Side-chain substitutions in a nanobody designed against a yeast ferroxidase

The starting design was a nanobody (VHH) modelled against a ferroxidase from the Saccharomycetaceae, with its binding loops lying across several strands and an adjoining loop of the target.

Target sequence, possibly one domain of the protein: MRAPPELAQLTPQAYHKQADEFLNDLLDRLEALGDERPDIIADSEYSQGVLTLSVPALGTYVINKQPPNKQIWLSSPVSGPNRYDLIDGEWVSLRDGSRLMAVLSRELGRALDNPDYAL

Starting nanobody sequence: QVQLQESGGGLVQAGGSLRLSCAASGSTSSINRMGWYRQAPGKEREQVAGINDIGYTYYADSVKGRFTISRDNDTVYLQMNSLKPEDTAVYYCAAFDLRLFLAGDGFAYWGQGTQVTVSS

Folding the sequences together gives this model.
Amino acid sequence: MRAPPELAQLTPQAYHKQADEFLNDLLDRLEALGDERPDIIADSEYSQGVLTLSVPALGTYVINKQPPNKQIWLSSPVSGPNRYDLIDGEWVSLRDGSRLMAVLSRELGRALDNPDYAL
Amino acid sequence: QVQLQESGGGLVQAGGSLRLSCAASGSTSSINRMGWYRQAPGKEREQVAGINDIGYTYYADSVKGRFTISRDNDTVYLQMNSLKPEDTAVYYCAAFDLRLFLAGDGFAYWGQGTQVTVSS
Repeated sequence: MRAPPELAQLTPQAYHKQADEFLNDLLDRLEALGDERPDIIADSEYSQGVLTLSVPALGTYVINKQPPNKQIWLSSPVSGPNRYDLIDGEWVSLRDGSRLMAVLSRELGRALDNPDYAL
Repeated sequence: QVQLQESGGGLVQAGGSLRLSCAASGSTSSINRMGWYRQAPGKEREQVAGINDIGYTYYADSVKGRFTISRDNDTVYLQMNSLKPEDTAVYYCAAFDLRLFLAGDGFAYWGQGTQVTVSS
């Protein structure tokens, strides 16, 4: 699978802006969930390009920036590792077409016993 | 720095069972997940099952209810029941290492693979 043309045009500055906006927004949503359900989210933190999320029932997620590839990488304790590229404003896996936010929503939904959960 | 040794593959008739094992040795303290992947000829390698350091398990839809992953210390097992010809593949053990991941050096150490062949 080849990377779409818009990936070839992304500048380092635009990459960092877009990735940090996504990860900070994700952190805000995870903190809100953790405030509501501290039994599900034990801790979430974003520092120096690395987001860590501790979910006692599932394990620990690590989601980090990978600037050389202009990607975000996921280490999911549930589904394993994946890599995401910025395509049309969304972080998407070229391996399987999934959206990063959708993967996180689905996996957290299992811990919440809510198959329709959306971050 | 981590070595993985798979065993338990072989030839079995459809409907039969096999048990794969994978022993990890070396610098294993930062391994946070182990899993089984498979690759059939002409197809991409796909995750079959995984188990993390707190015991949470993952299964591909194609094997749910038939395969069971388990772990004892640094050894992981895959019990494969009700085998089908479609399960024929080389099965690889993977050990996911957070230090490799954070350094950008890939995701996992891999075994050399063990052949599973299911005849109809």

Residues are numbered sequentially along each chain, without an antibody numbering scheme. All structures and effects described here were computed, and none was confirmed by experiment.

Much of the interface surrounded the target loop from Ser76 to Gly80. Nanobody Arg33 in CDR1, Gln47 in the framework and Asn52 in CDR2 formed hydrogen bonds to its backbone. In CDR2, Ile54 and Tyr56 lay against target Leu58, and Tyr56 and Tyr58 against target Val78. CDR3 covered the strands, with Leu98 and Phe101 meeting target Val62, Phe101 and Phe107 meeting target Trp73, and Phe96 and Phe107 meeting target Pro81. Each mutant was compared with the parent sequence, meaning the best design up to that point.

The first mutant combined R33Y and Y56E and was predicted to boost binding. Nanobody Arg33 had formed a hydrogen bond to the backbone of target Val78 and touched Gly80. Tyr33 lay along the target loop from Pro77 to Gly80 and bonded to the backbone of both Val78 and Gly80, as suits a flat ring with a polar tip. In CDR2, Glu56 gave up the old tyrosine's contact with target Val78 but kept Leu58 and formed a salt bridge with Arg110, on a target helix. The backbones of nanobody Thr57 and Leu98 also gained hydrogen bonds to target Arg110 and Ser75, respectively, while Ile54 and Phe107 lost some contacts. Either substitution could have contributed, and both entered the parent sequence.

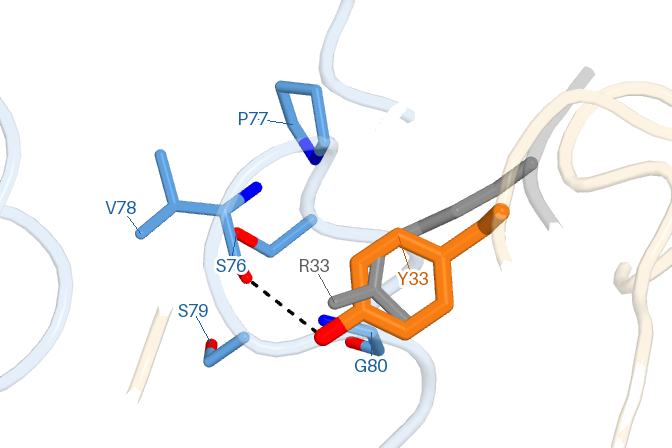
R33Y beside target residues Ser76 to Gly80, with the old side chain in gray, the new one in orange and the target's residues in blue. Only one of the repeated predictions is pictured each time, with dashes for its possible hydrogen bonds; the description keeps to bonds found in a majority of the models.

Y33H together with D105E was predicted to destabilize the complex severely. No reliable binding arrangement emerged, so the new contacts could not be read. Histidine is shorter than tyrosine and may have fallen short of the target backbone, while lengthening Asp105 in CDR3 may have disturbed its salt bridge with target Arg83. The two effects could not be separated, and neither substitution was kept.

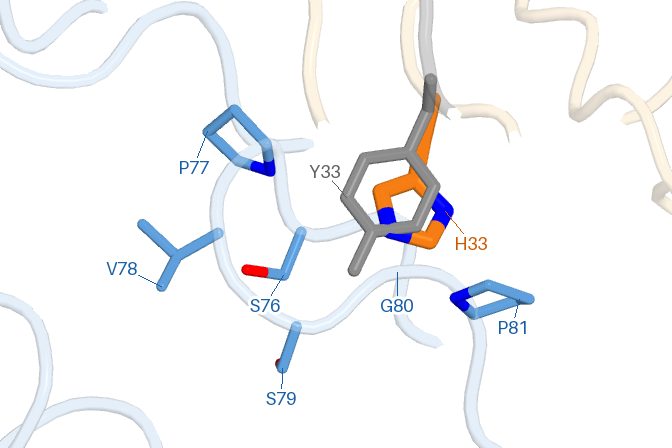
Y33H with the target segment from Ser76 to Pro81.

G104Y, in CDR3, left predicted binding essentially unchanged. Nanobody Gly104 had only grazed target Trp73 and Arg83, and the tyrosine made no consistent contact with the target. The ring apparently added bulk without adding interface, and glycine stayed.

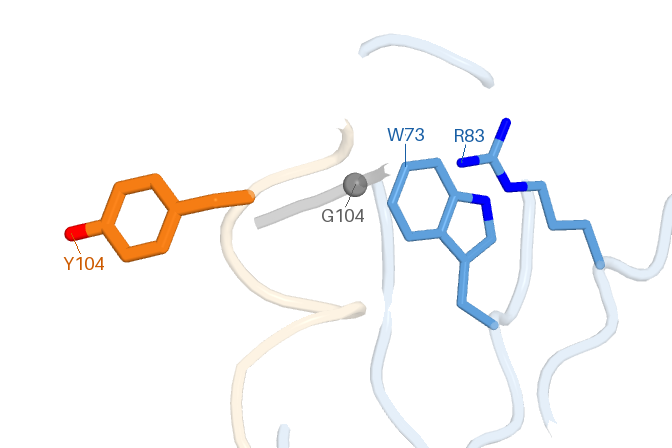
G104Y with target Trp73 and Arg83.

A large loss of binding was predicted for L98Y, also in CDR3. Leu98 had bonded through its backbone to target Ser75, and the mutant could not be placed on the target with confidence. Tyrosine has the same backbone groups, but its longer, rigid side chain may have kept the loop from approaching closely enough to use them.

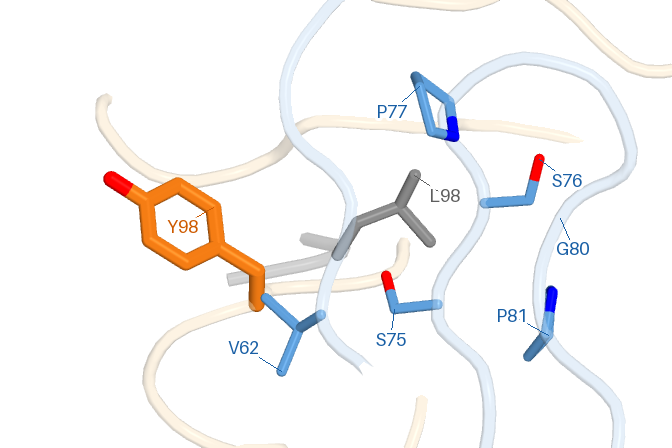
L98Y among target Val62, Ser75, Pro77 and Pro81.

The CDR2 substitution N52M was predicted to destabilize the complex greatly. The amide of Asn52 had formed hydrogen bonds to the backbone of target Leu58 and Pro77, linking two separate loops. Methionine is longer and has no comparable polar group, which probably explains why no dependable complex was obtained.

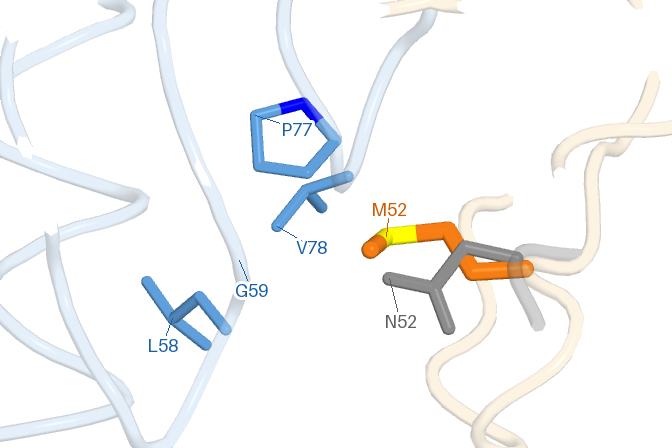
N52M overlaid on the parent's pose, near target Leu58, Gly59, Pro77 and Val78.

Combining I54W, L98Y and F101L was predicted to diminish binding sharply and left the nanobody's position uncertain. In the parent sequence, Ile54 rested against target Leu58, and Phe101 spread over target Trp73, Leu74, Ser75 and Pro81. Tryptophan might have crowded the first site and leucine underfilled the second. However, L98Y had been very damaging alone, so this mutant said little about the other two substitutions.

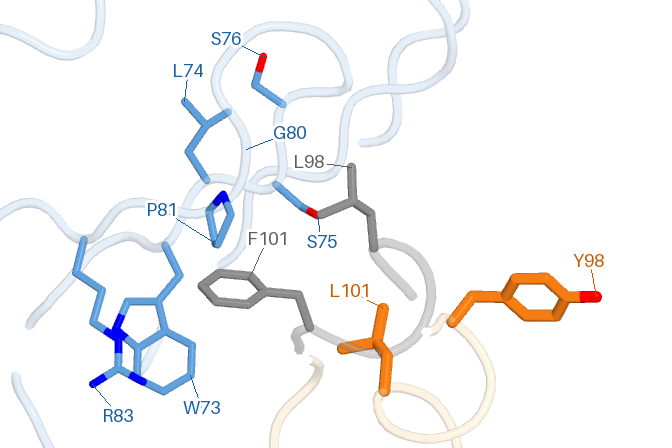
F101L and L98Y overlaid on the parent's pose, with target Trp73 to Ser76, Pro81 and Arg83.

For T57D with Y58V, both in CDR2, the prediction was diminished binding. Asp57 kept the backbone hydrogen bond to target Arg110 but formed no salt bridge with it. Val58 still touched target Val78 and Ser79, as the tyrosine had. Nanobody Tyr33 even gained a bond to the backbone of target Ser79, and Asn52 settled against target Pro77. These contacts did not explain the loss, although valine offers less surface than an aromatic ring. The parent sequence was retained.

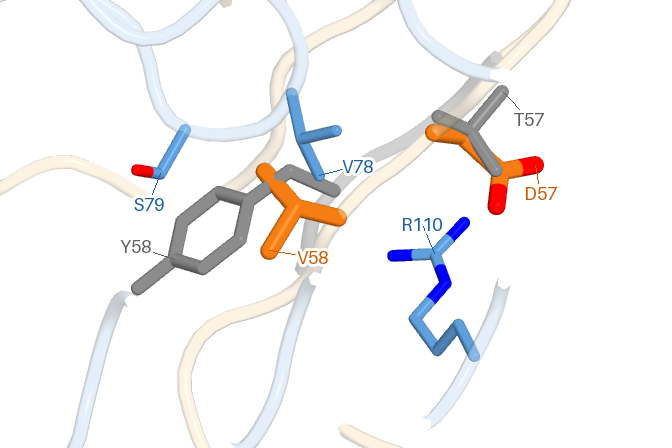
Y58V and T57D with target Val78, Ser79 and Arg110.

A mutant carrying D53N, Y58F and L102Q was predicted to stabilize the complex. Position 53 in CDR2 had no lasting contact with the target before or after losing its charge. Phe58 covered target Val78 and Ser79 as tyrosine had. In CDR3, Gln102 remained against target Val62 and Asn64, a mixed nonpolar and polar patch that may suit an amide. Nearby, nanobody Leu98 gained contact with target Pro81, and Phe101 reached target Asn82 and Arg83. A better seated CDR3 may have produced the gain, but no single substitution could be credited. All three were carried forward.

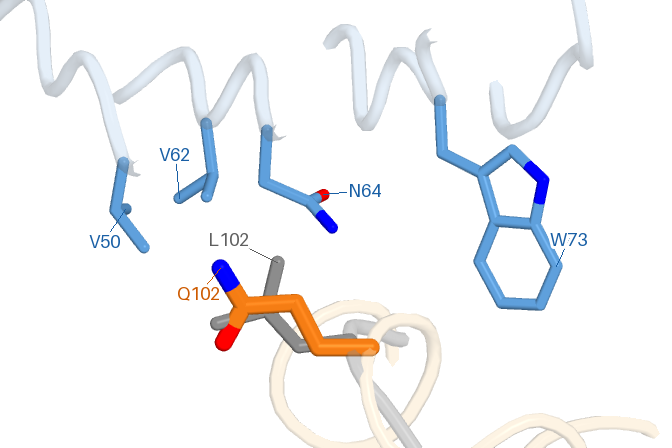
L102Q with target Val50, Val62, Asn64 and Trp73.

N52V was predicted to diminish binding drastically, with no well-defined complex. Nanobody Asn52 had been lying against target Pro77 as well as bonding to the backbone there and at Leu58. Valine is near asparagine in size, but its side chain cannot form hydrogen bonds. Since both a long and a compact nonpolar residue had fared badly, the missing amide was the likeliest common cause.

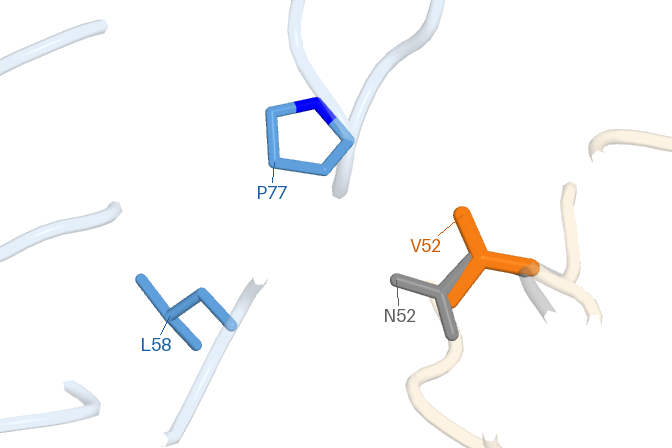
N52V overlaid on the parent's pose, with target Leu58 and Pro77.

With L98P, the complex was predicted to be strongly destabilized, and its geometry was unresolved. Nanobody Leu98 by now lay against target Gly80 and Pro81 while keeping its backbone bond to Ser75. Proline lacks a backbone NH and restricts the shape of a loop, so it may have disrupted both the bond and the fit. Like tyrosine, it is a poor match for the shape of leucine.

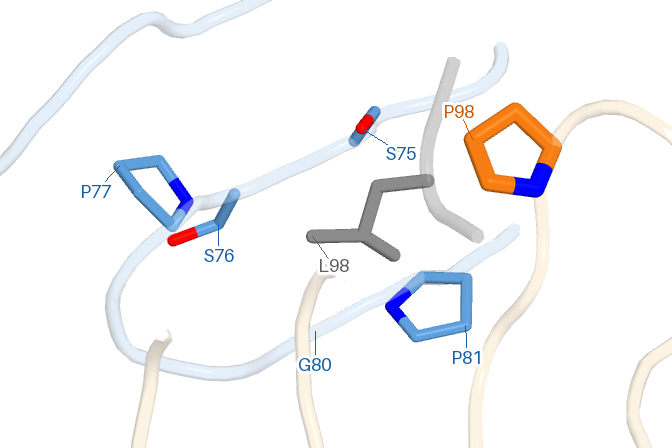
L98P overlaid on the parent's pose, with target Ser75 to Pro77, Gly80 and Pro81.

E56Q, L98F and G104Y together were predicted to diminish binding severely, leaving no trustworthy contacts to examine. Glutamine removed the charge that had paired nanobody Glu56 with target Arg110. Phenylalanine put a ring at position 98, where tyrosine had already fared badly. G104Y had been neutral in an earlier parent sequence, making the other two the stronger suspects, though neither was isolated.

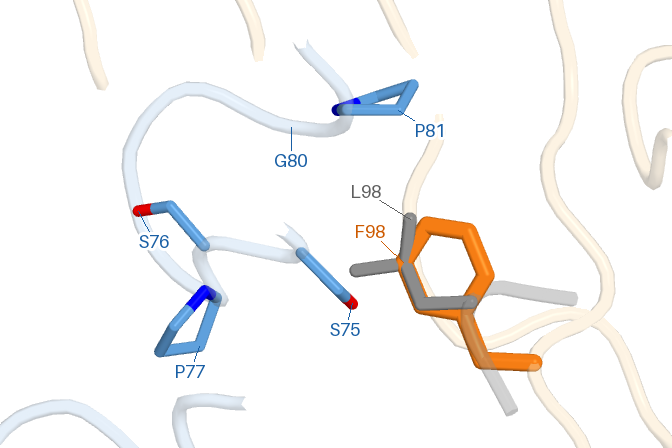
L98F overlaid on the parent's pose, near target Ser75, Pro77, Gly80 and Pro81.

The combination of N52T, F96Y and F101L was predicted to destabilize the complex heavily and gave no credible binding mode. Threonine is polar but may have been too short to link the target loops as Asn52 did. Tyr96 added a hydroxyl where nanobody Phe96 met the nonpolar ring of target Pro81. Leucine reduced a side chain that had spanned target Trp73 to Ser75 and Pro81 to Arg83. Any of these could have contributed.

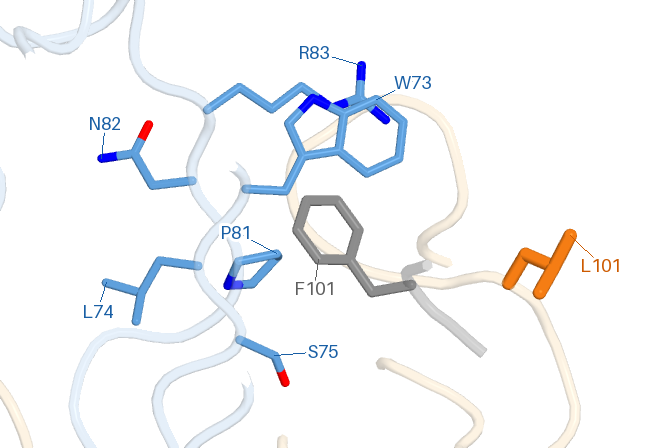
F101L overlaid on the parent's pose, with target Trp73 to Ser75 and Pro81 to Arg83.

Pairing Y33W with F101L brought a steep predicted fall in binding, and the nanobody's placement was again unreliable. Tryptophan is wider than Tyr33 and lacks its hydroxyl, so it may have fitted poorly along the target loop from Pro77 to Gly80. F101L had appeared only in badly affected mutants, but always with other substitutions, so its own cost remained unknown.

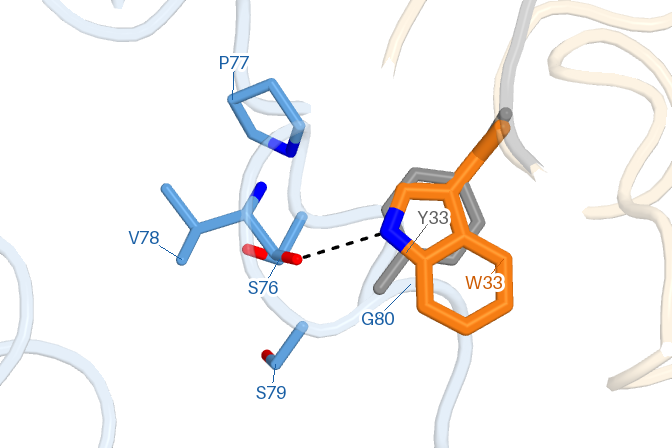
Y33W beside target residues Ser76 to Gly80.

A103Y, in CDR3, was predicted to boost binding. Neither the alanine nor the tyrosine made a persistent contact with the target, so the contacts offered no explanation. The larger residue may have favored a useful conformation of the loop that carries Phe101, but this was conjecture. Tyr103 became part of the parent sequence.

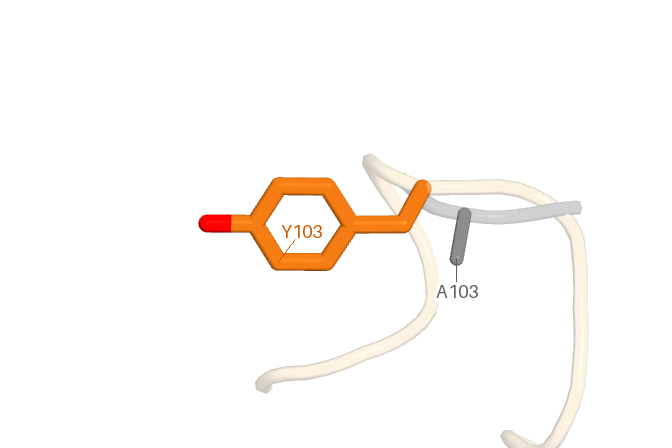
A103Y, with no target residue close enough to be drawn.

Introduced into this parent sequence, G104Y was predicted to diminish binding. Tyr104 only brushed target Trp73, as the glycine had. Nanobody Asp105 gained a salt bridge with target Arg83, but Phe101 lost contact with target Ser75, Asn82 and Arg83. The substitution had been neutral earlier, so its effect seemed to depend on its surroundings, which now included Gln102 and Tyr103. Displacement of Phe101 may have outweighed the new salt bridge, and Gly104 was kept.

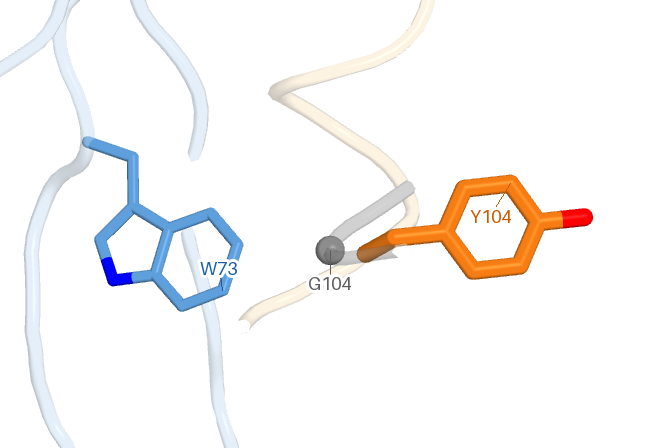
G104Y with target Trp73.

Y33F with F58L was predicted to destabilize the complex greatly, and no convincing arrangement was found. Phenylalanine kept the ring at nanobody position 33 but lacked the hydroxyl needed to bond to the backbone of target Val78 and Gly80. Leucine removed the ring that covered target Val78 and Ser79. Both changes bore on the same target loop, and their shares of the loss could not be told apart.

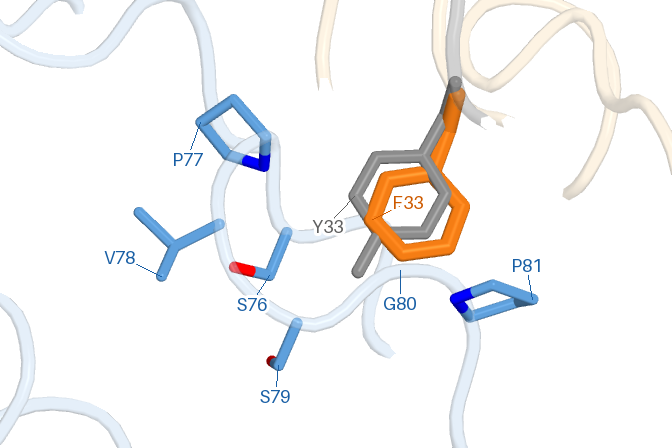
Y33F with the target segment from Ser76 to Pro81.

The reversion F58Y had no appreciable effect on predicted binding. Either ring lay against target Val78 and Ser79, so the hydroxyl seemed to matter little here. This also suggested that the earlier gain accompanying Y58F owed more to D53N or L102Q. Phe58 remained in the parent sequence.

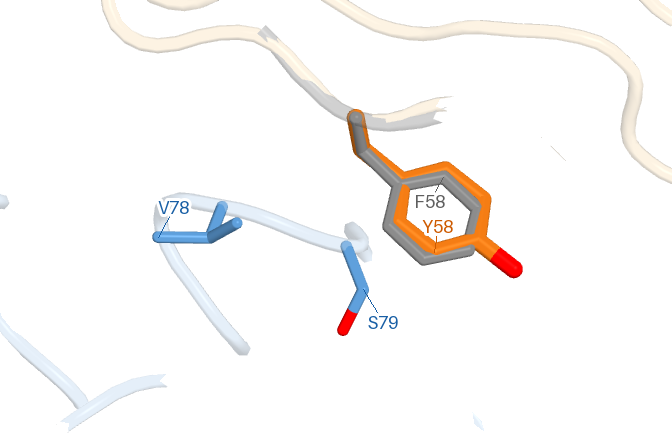
F58Y with target Val78 and Ser79.

F101H left the predicted stability of the complex about the same. Like phenylalanine, His101 lay against target Trp73, Pro81 and Arg83. It gave up close packing with target Leu74, Ser75 and Asn82 but formed hydrogen bonds to Ser75, Arg83 and the backbone of Leu74, while nanobody Phe107 gained contact with target Pro81. Polar bonds apparently compensated for the lost packing without exceeding it, and Phe101 was retained.

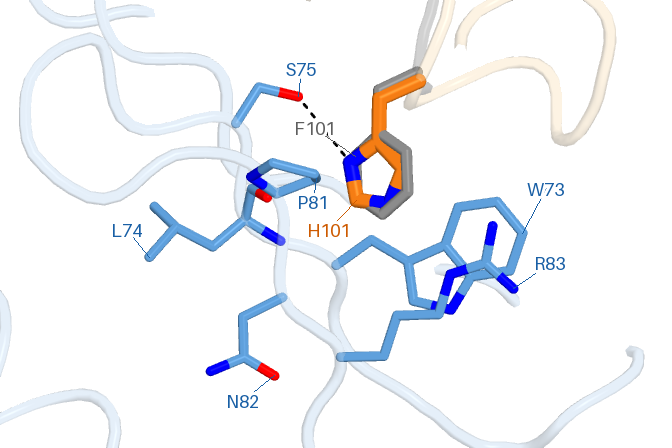
F101H with target Trp73 to Ser75 and Pro81 to Arg83.

The best design overall was therefore the A103Y mutant, which also carried R33Y, D53N, Y56E, Y58F and L102Q. Its interface was modelled with confidence, and it was predicted to bind far better than the starting design.

Final nanobody sequence: QVQLQESGGGLVQAGGSLRLSCAASGSTSSINYMGWYRQAPGKEREQVAGINNIGETFYADSVKGRFTISRDNDTVYLQMNSLKPEDTAVYYCAAFDLRLFQYGDGFAYWGQGTQVTVSS

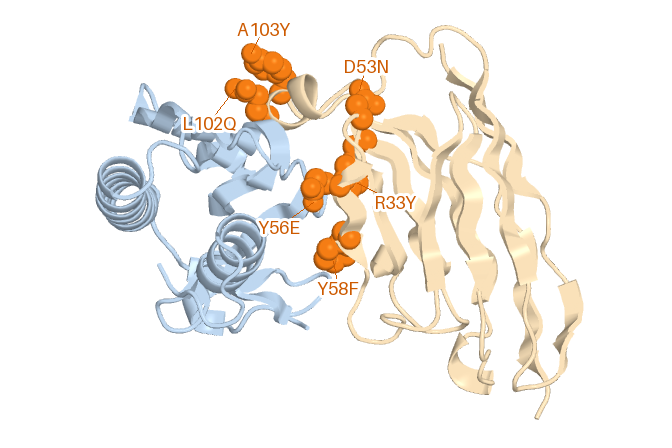
The whole final complex, with the target in pale blue, the nanobody in pale orange and the side chains that differ from the start as orange spheres.

For this target, the predictions favored a binder that meets the exposed backbone from Pro77 to Gly80 with well-placed polar groups, supplied here by Tyr33, Gln47 and Asn52. The evidence was firmest for Asn52, since the support for Tyr33 came only from combined substitutions. Beside these, the favored designs had an aromatic ring, phenylalanine or tyrosine, at position 58 over target Val78 and Ser79. They also had an acidic residue at position 56 facing target Arg110, though its contribution was never isolated.

In CDR3, the predictions favored leucine at position 98, against target Gly80 and Pro81 with its backbone bonded to Ser75. Position 101 accepted a flat ring, phenylalanine or histidine, between target Trp73 and Arg83. Phe96 and Gln102 flanked this patch at target Pro81 and Val62, and tyrosine at position 103 helped without an evident contact. The changes to avoid were nonpolar residues at position 52, an aromatic ring or proline at position 98, and tyrosine at position 104 in the final CDR3 loop.